Student: The target is the FAD assembly factor SdhE: MTAYDPIELKRIRWRSRRGLLELDLVLEKFFAGPFDQLAPAQIDAYRRLLDLPDTDFLDVVNGKADLDDSELMAIVAILRSL

The starting design is an antibody Fv: VH: QVQLQESGPGLVKPSETLSLTCTVSGFSVSGYINHWVRQAPGKGLEWLGVIFITGSTDYNTPFTSRLTISVDTSKNQFSLKLSSVTAADTAVYYCARAERRAFDHWGQGTLVTVSS VL: EIVLTQSPDFQSVTPKEKVTITCRASQSVENYLHWYQQKPDQSPKLLIKHASTLQSGIPSRFSGSGSGTDFTLTINSLEAEDAATYYCQQYDESPITFGQGTKLEIK

Here is the predicted structure of the unmutated complex.
């Protein structure tokens, strides 16, 4: 069994294309390098962020709101640095 | 208020290119992901493709060689071109806006008939 | 590509009764499934998002449930205006696919 299912990785990339320009530009940078450095547990945390509504996700990325979850906020820290 | 409106010729000859435009209002075409969906008479819904905010596209497999979706931000429009049409391309064509691929706003649809 | 198979294709239903429509996916789509209603000569109308979230403005008699491969749209206490064709849609992977539709008619 691989560390992370290749089918799920393709689905993650597909679901990462959201529909708000500012958010999609940050996620494009994320997939240009940082995403490939994630451990499987961090990929799982990122998957949970994808379930946020687009405006909530963008607010978190822009620092307007925090989440009450340290695993998610570790990924958010990466997104905020891009 | 959010609105989408399809326009273009209702009749297209076989082997020619079907060309439709979706004019949007109440939102910027460049701020959302926009899709084309069609429905042959008496049949179900078939997704054609999407244009993403970055300008990249993703097309349903049968259409990859024939379909072009593009955007014109200055006119707040996005467009569909489907080349080499046959009678099988006769359908109502819808443009739609999506959030998380939920089509919450649709145009009213325009029937395009492919006939010689 | 993920095939969605709805059941039944057609159902004649009595007002006030509970109606259940199923959608079965050929592969797991987790919760990434939406439901639409389409009346004759109209555009589809979004009913349920993400398997179970009711769209704003949709009557509470509509509900969705399920995950993985098996999903259900339920209409509690059917009304005459609910006569329509219903579609499920997955969005877990490209291409986006729809079920073949379930047509409800009033007895």
């Amino acid at each position: 069994m691989t560390a992370y299912d290749p089918i799920e990785l393709k689905r993650i990339r597909w679901r990462s294309r959201r529909g708000l320009l500012e958010l999609d530009l940050v996620l494009e940078k994320f997939f240009a390098g940082p995403f490939d450095q994630l451990a499987p547990a961090q990929i799982d945390a990122y998957r949970r962020l994808l379930d946020l509504p687009d405006t909530d996700f963008l607010d978190v990325v822009n620092g307007k709101a925090d989440l009450d979850d340290s695993e998610l906020m570790a990924i958010v820290a990466i997104l905020r640095s891009l | 208020q959010v609105q989408l409106q399809e326009s273009g010729p209702g009749l297209v000859k076989p082997s020619e290119t079907l060309s439709l435009t979706c004019t949007v209002s109440g939102f910027s075409v460049s701020g959302y992901i926009n899709h084309w969906v069609r429905q042959a008479p008496g049949k179900g819904l078939e997704w054609l493709g999407v244009i993403f905010i970055t300008g990249s596209t993703d097309y349903n497999t049968p259409f990859t060689s024939r379909l072009t979706i593009s955007v014109d931000t200055s006119k707040n429009q996005f467009s569909l071109k489907l080349s080499s049409v046959t009678a099988a391309d006769t359908a109502v064509y819808y443009c739609a806006r999506a959030e998380r691929r939920a089509f919450d706003h649709w145009g009213q649809g325009t029937l395009v008939t492919v006939s010689s | 590509e993920i095939v969605l198979t709805q059941s039944p294709d057609f159902q004649s239903v009595t007002p006030k009764e509970k109606v259940t429509i199923t959608c079965r996916a050929s592969q797991s789509v987790e919760n990434y499934l939406h439901w639409y209603q389409q009346k004759p000569d109209q555009s589809p109308k979004l009913l349920i998002k993400h398997a179970s979230t009711l769209q704003s403005g949709i009557p509470s008699r509509f509900s969705g449930s399920g995950s993985g491969t098996d999903f259900t749209l339920t209409i509690n206490s059917l009304e005459a205006e609910d006569a329509a064709t219903y579609y499920c849609q997955q969005y877990d992977e490209s291409p986006i696919t729809f079920g073949q539709g379930t047509k409800l008619e009033i007895k």

How does it sit on the target?

Tutor: Every structure and binding effect here is predicted, not measured. Antibody residues carry HC or LC for heavy or light chain, unprefixed residues are the target's, and numbering is sequential along each chain.

Both chains gather around the target's helical Trp14, including HC Phe52, HC Asp58, LC Ser94 and LC Ile96. On the same helix, Arg11 forms salt bridges with LC Asp92 and LC Glu93. The heavy chain covers the target from Arg17 to Leu21, mostly loop, and CDR-H3 reaches Asp51.

Student: How does LC E30R look for binding?

Tutor: Very promising: predicted binding improves greatly. In CDR-L1, LC Glu30 pairs with Arg47 but lies near the like-charged Glu8. Arginine reverses this, bridging to Glu8 while resting against Arg47. Complementing Glu8 apparently matters more here. This variant becomes the incumbent, the design that further substitutions build on.

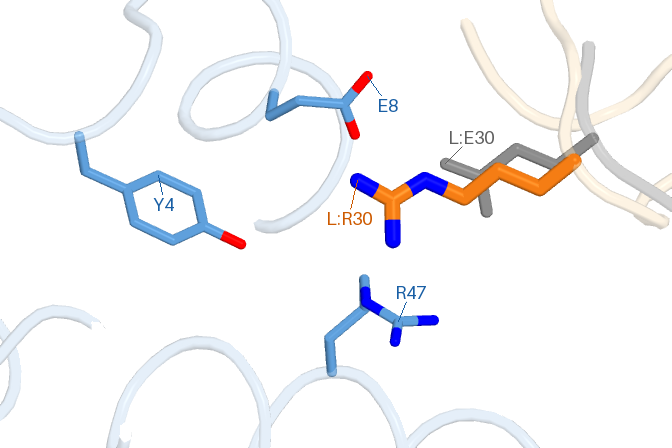
LC E30R is shown with the old side chain gray, the new one orange, and target Tyr4, Glu8 and Arg47 blue. Here and below, any dashes link polar atoms that lie close in one sampled model; a bond that most other predictions lack is treated as absent in the text.

Student: How would binding shift with HC R101F, LC E93R and LC S94M?

Tutor: It is predicted to weaken sharply. In the incumbent, HC Arg101 hydrogen-bonds to the backbone of Trp14 and Arg17, LC Glu93 pairs with Arg11, and LC Ser94 touches Trp14. The variant cannot be placed reliably on the target, so its contacts are unknown and no single substitution can be blamed.

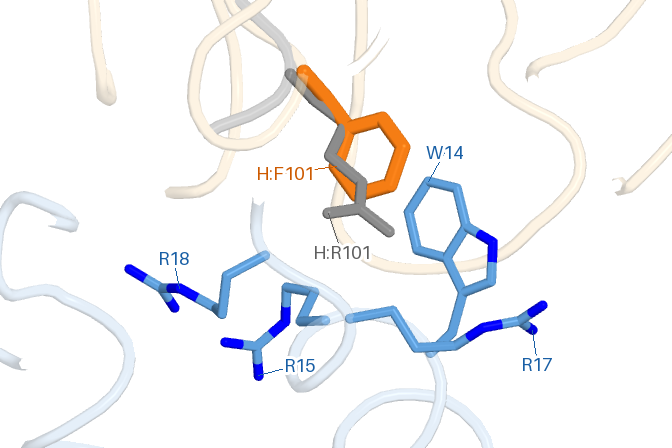
HC R101F is laid onto the earlier pose beside target Trp14, Arg15, Arg17 and Arg18.

Student: Is HC R100A with LC S28D and LC E93D an upgrade or a downgrade?

Tutor: A predicted downgrade. HC Arg100 in CDR-H3 bonds to the Asp51 backbone and lies against Leu52 and Pro53, whereas alanine only grazes Asp54. LC Asp28 keeps the backbone bond to Arg11, and LC Asp93 bridges to both Lys10 and Arg11. Losing the long arginine is a plausible cause, though it is not isolated.

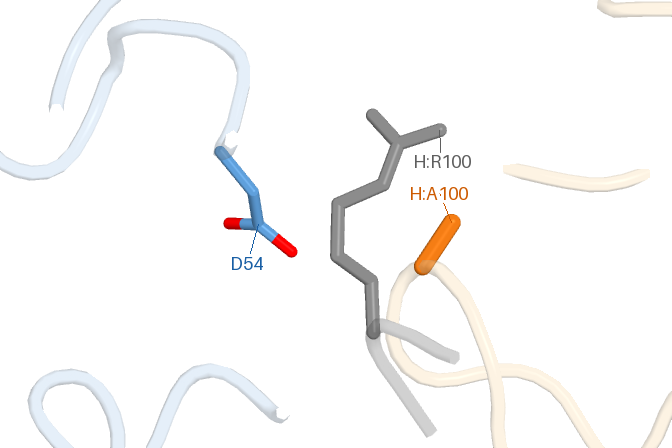
HC R100A appears near target Asp54, with the old binder laid onto the new pose.

Student: What is the forecast for complex formation with LC E93L alone?

Tutor: It is predicted to be strongly disfavoured. Leucine at this CDR-L3 position still touches Arg11 but cannot form the salt bridge, and LC Arg30 now sits near that positive residue. In these surroundings, the negative charge seems valuable.

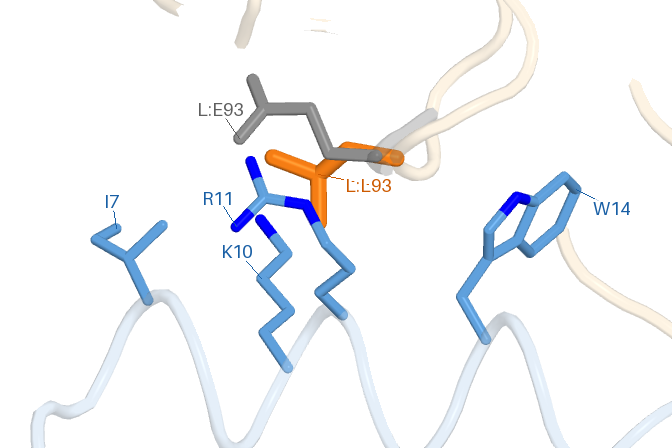
LC E93L is shown with target Ile7, Lys10, Arg11 and Trp14.

Student: Does HC G31Q with HC I53V outperform the incumbent?

Tutor: Yes, it is predicted to bind better. In CDR-H2, HC Val53 keeps isoleucine's contacts with Gly19 and Leu21 and adds Asp24. In CDR-H1, HC Gln31 brushes Gly19 and Leu20, where glycine brushes only Gly19. The smaller valine may fit more closely, but the two effects cannot be separated. Both are carried forward.

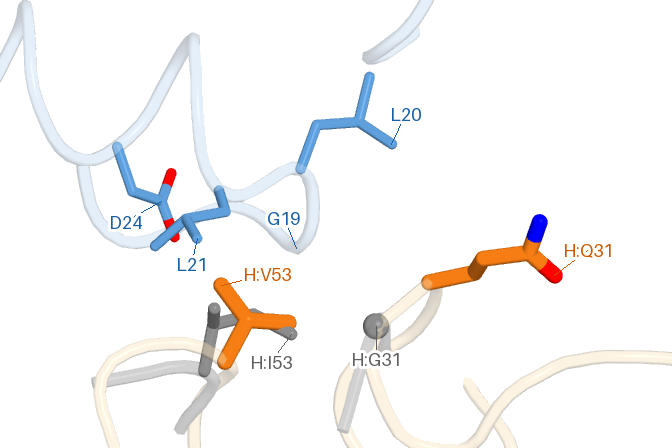
HC I53V and HC G31Q appear with target Gly19, Leu20, Leu21 and Asp24.

Student: Up, down or flat: what does LC E93L do on this new incumbent?

Tutor: Predicted binding goes far down. Leucine lies against Lys10 and Arg11, but the salt bridge disappears, and HC Glu99 loses contact with Asp54. Nonpolar contact apparently does not repay the lost charge pair here.

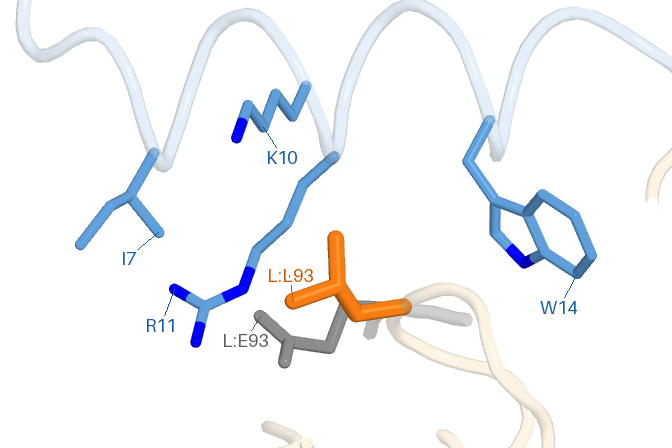
LC E93L is drawn beside target Ile7, Lys10, Arg11 and Trp14.

Student: How does HC T54M look?

Tutor: Unremarkable, with predicted binding about unchanged. HC Thr54 in CDR-H2 only skims Leu21, Asp24 and Glu28, while the longer methionine settles against Asp24, Leu25 and Glu28. The extra contact brings no clear benefit, so threonine stays.

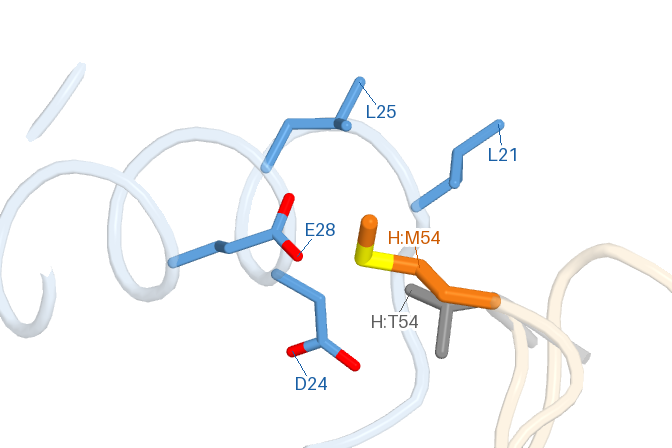
HC T54M is shown with target Leu21, Asp24, Leu25 and Glu28.

Student: How would binding shift with LC E93S and LC S94E?

Tutor: It is expected to weaken. LC Ser93 touches Arg11 without a salt bridge, while LC Glu94 keeps the Trp14 contact and adds a hydrogen bond to it. Moving the acid one place along does not seem to replace its pairing with Arg11.

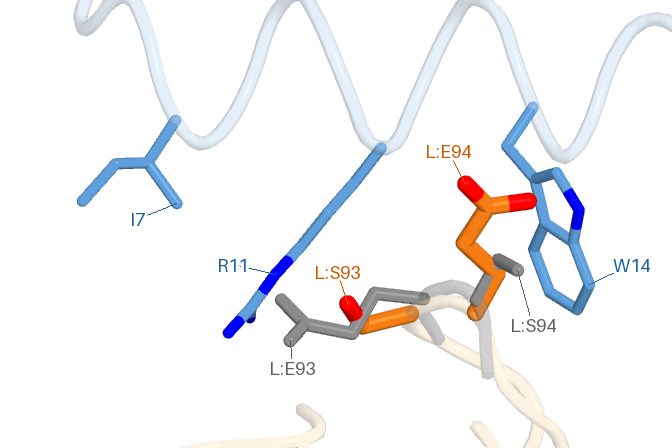
LC E93S and LC S94E appear with target Ile7, Arg11 and Trp14.

Student: Is LC E93A an upgrade or a downgrade?

Tutor: A downgrade, as modelled. Alanine still touches Arg11 but offers it no charge, and HC Glu99 no longer rests against Asp54. This again suggests that the incumbent benefits from the salt bridge.

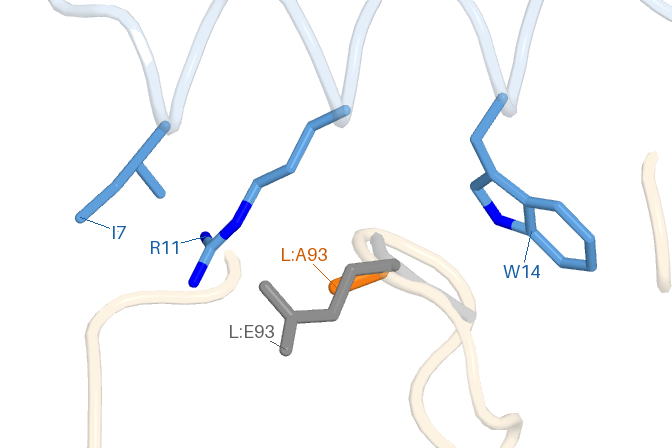
LC E93A is shown with target Ile7, Arg11 and Trp14.

Student: What is predicted for complex formation with HC Q31S, LC Y32D and LC E93L?

Tutor: It is predicted to be strongly favoured. HC Ser31 just grazes Gly19. In CDR-L1, LC Tyr32 hydrogen-bonds to Arg15 and Asp51, whereas aspartate makes no lasting contact. LC Leu93 trades the salt bridge for contact with Lys10 and Arg11. Elsewhere, HC Val50 meets Trp14, HC Thr54 settles onto Asp24 and Leu25, and HC Glu99 leaves the like-charged Asp54.

The local contacts do not explain the gain; perhaps the antibody reseats toward CDR-H2. Since LC E93L alone does badly, its effect seems to depend on one or both companions. All three enter the incumbent.

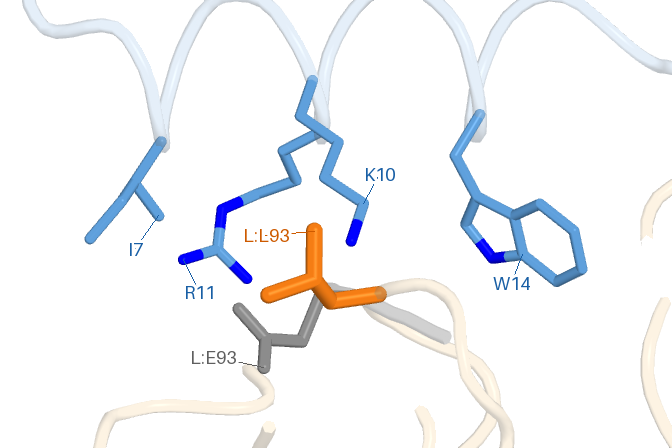
LC E93L appears beside target Ile7, Lys10, Arg11 and Trp14.

Student: Does LC L93F with LC S94G outperform that incumbent?

Tutor: No, it is predicted to fall far short. LC Phe93 keeps Lys10 and Arg11 and reaches Ile7, but LC Gly94 loses serine's backbone bond to Lys10 and most of its Trp14 contact. HC Val50 also leaves Trp14. A looser enclosure of the tryptophan may be responsible, through either substitution.

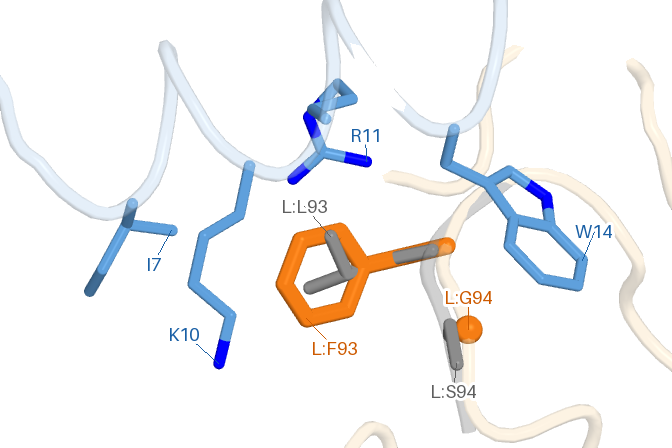
LC L93F and LC S94G are shown with target Ile7, Lys10, Arg11 and Trp14.

Student: Up, down or flat for LC S28Q?

Tutor: Flat, by prediction. LC Ser28 in CDR-L1 hardly reaches Arg11, and glutamine bonds to it through the backbone, which suggests that the side chain matters little. Serine stays.

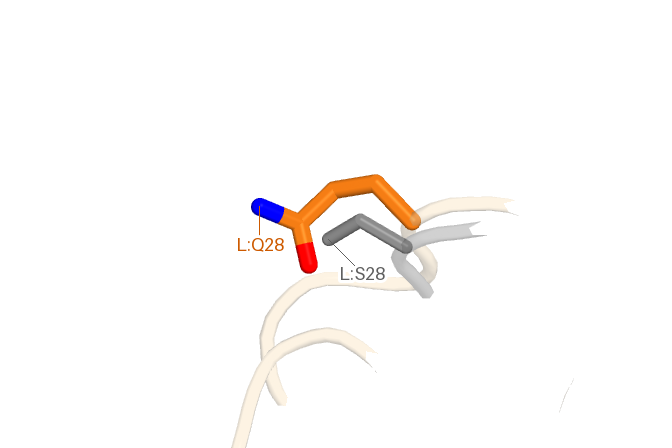
LC S28Q is shown with no target residue close enough to draw.

Student: How does HC T54I with LC L93S look for binding?

Tutor: Poor; predicted binding deteriorates greatly. HC Thr54 now rests on Asp24, Leu25 and Glu28 and hydrogen-bonds to Glu28, while isoleucine keeps only a nonpolar contact with Glu28. LC Ser93 hydrogen-bonds to Arg11 but gives up leucine's fit against Lys10 and Arg11, and LC Ser94 loses its backbone bond to Lys10. Either site could account for the drop.

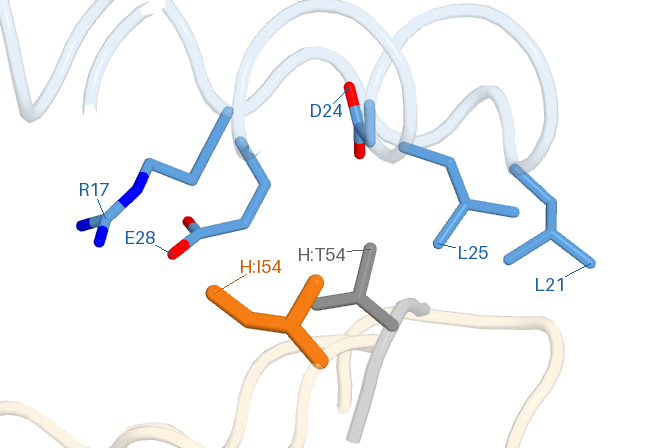
HC T54I appears with target Arg17, Leu21, Asp24, Leu25 and Glu28.

Student: How would binding shift with LC Y91W?

Tutor: It is predicted to weaken sharply. Both residues at this CDR-L3 position lie against Trp14 and make a backbone hydrogen bond to it, so the contacts leave the drop unexplained. The larger ring may be hard to accommodate.

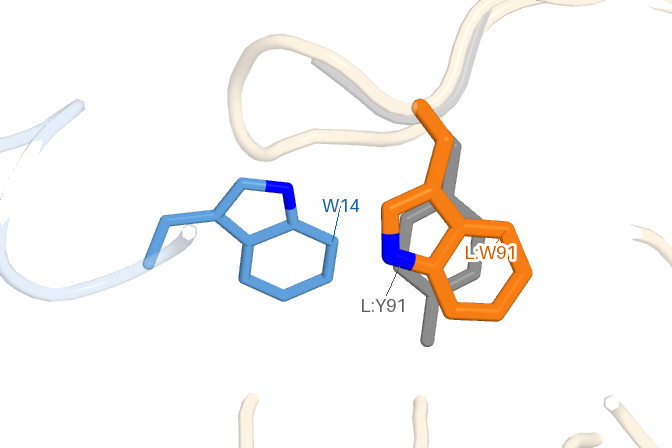
LC Y91W is shown beside target Trp14.

Student: Is HC R101Q with LC S94V an upgrade or a downgrade?

Tutor: A large predicted downgrade. In this pose, neither HC Arg101 nor the glutamine holds a lasting target contact. LC Val94 keeps serine's contacts and also presses on Lys10, but HC Trp47, HC Val50 and HC Asp58 all lose touch with Trp14. The pocket around the tryptophan seems to open, though either substitution could be the cause.

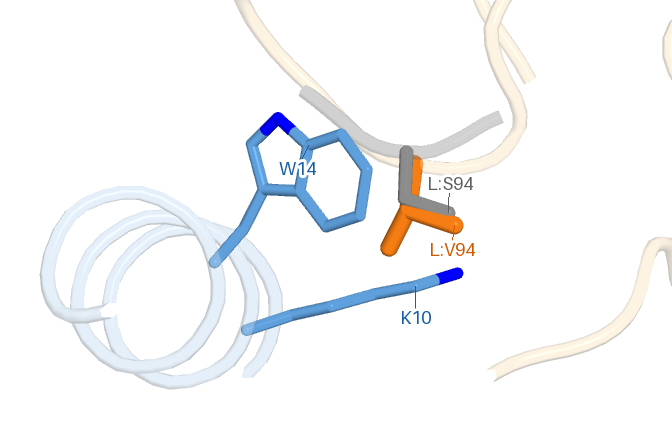
LC S94V is drawn with target Lys10 and Trp14.

Student: Which design comes out best overall?

Tutor: The incumbent carrying HC G31S, HC I53V, LC E30R, LC Y32D and LC E93L relative to the start. It is predicted to bind far better than the starting design, with a confidently modelled interface. Its sequence is: VH: QVQLQESGPGLVKPSETLSLTCTVSGFSVSSYINHWVRQAPGKGLEWLGVIFVTGSTDYNTPFTSRLTISVDTSKNQFSLKLSSVTAADTAVYYCARAERRAFDHWGQGTLVTVSS VL: EIVLTQSPDFQSVTPKEKVTITCRASQSVRNDLHWYQQKPDQSPKLLIKHASTLQSGIPSRFSGSGSGTDFTLTINSLEAEDAATYYCQQYDLSPITFGQGTKLEIK

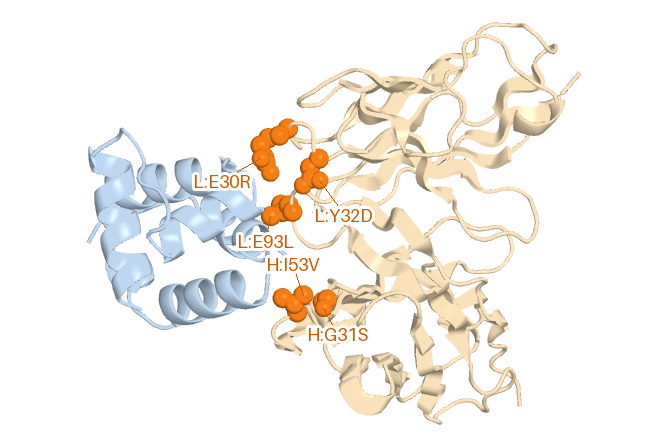
The whole final complex is shown with the target pale blue, the binder pale orange, and side chains that differ from the start as orange spheres.

Student: So what does this target want from a binder?

Tutor: The predictions favour a close enclosure of Trp14, made by HC Trp47, HC Val50, HC Phe52 and HC Asp58 together with LC Tyr91, LC Ser94 and LC Ile96. They argue against enlarging LC Tyr91 to tryptophan, and every variant replacing LC Ser94 fares worse, though each carries other changes.

Along Arg17 to Glu28, they favour compact CDR-H2 side chains: HC Val53 for nonpolar contact, and the hydroxyl-bearing HC Thr54 and HC Ser56 for hydrogen bonds. The longer methionine at HC position 54 adds no clear benefit.

Near Arg11, the favoured design keeps the polar LC Gln27 and acidic LC Asp92, with arginine in place of glutamate at LC position 30. LC position 93 depends on its company: removing the glutamate alone is a change to avoid, yet leucine belongs to the best predicted design alongside LC Asp32 and HC Ser31.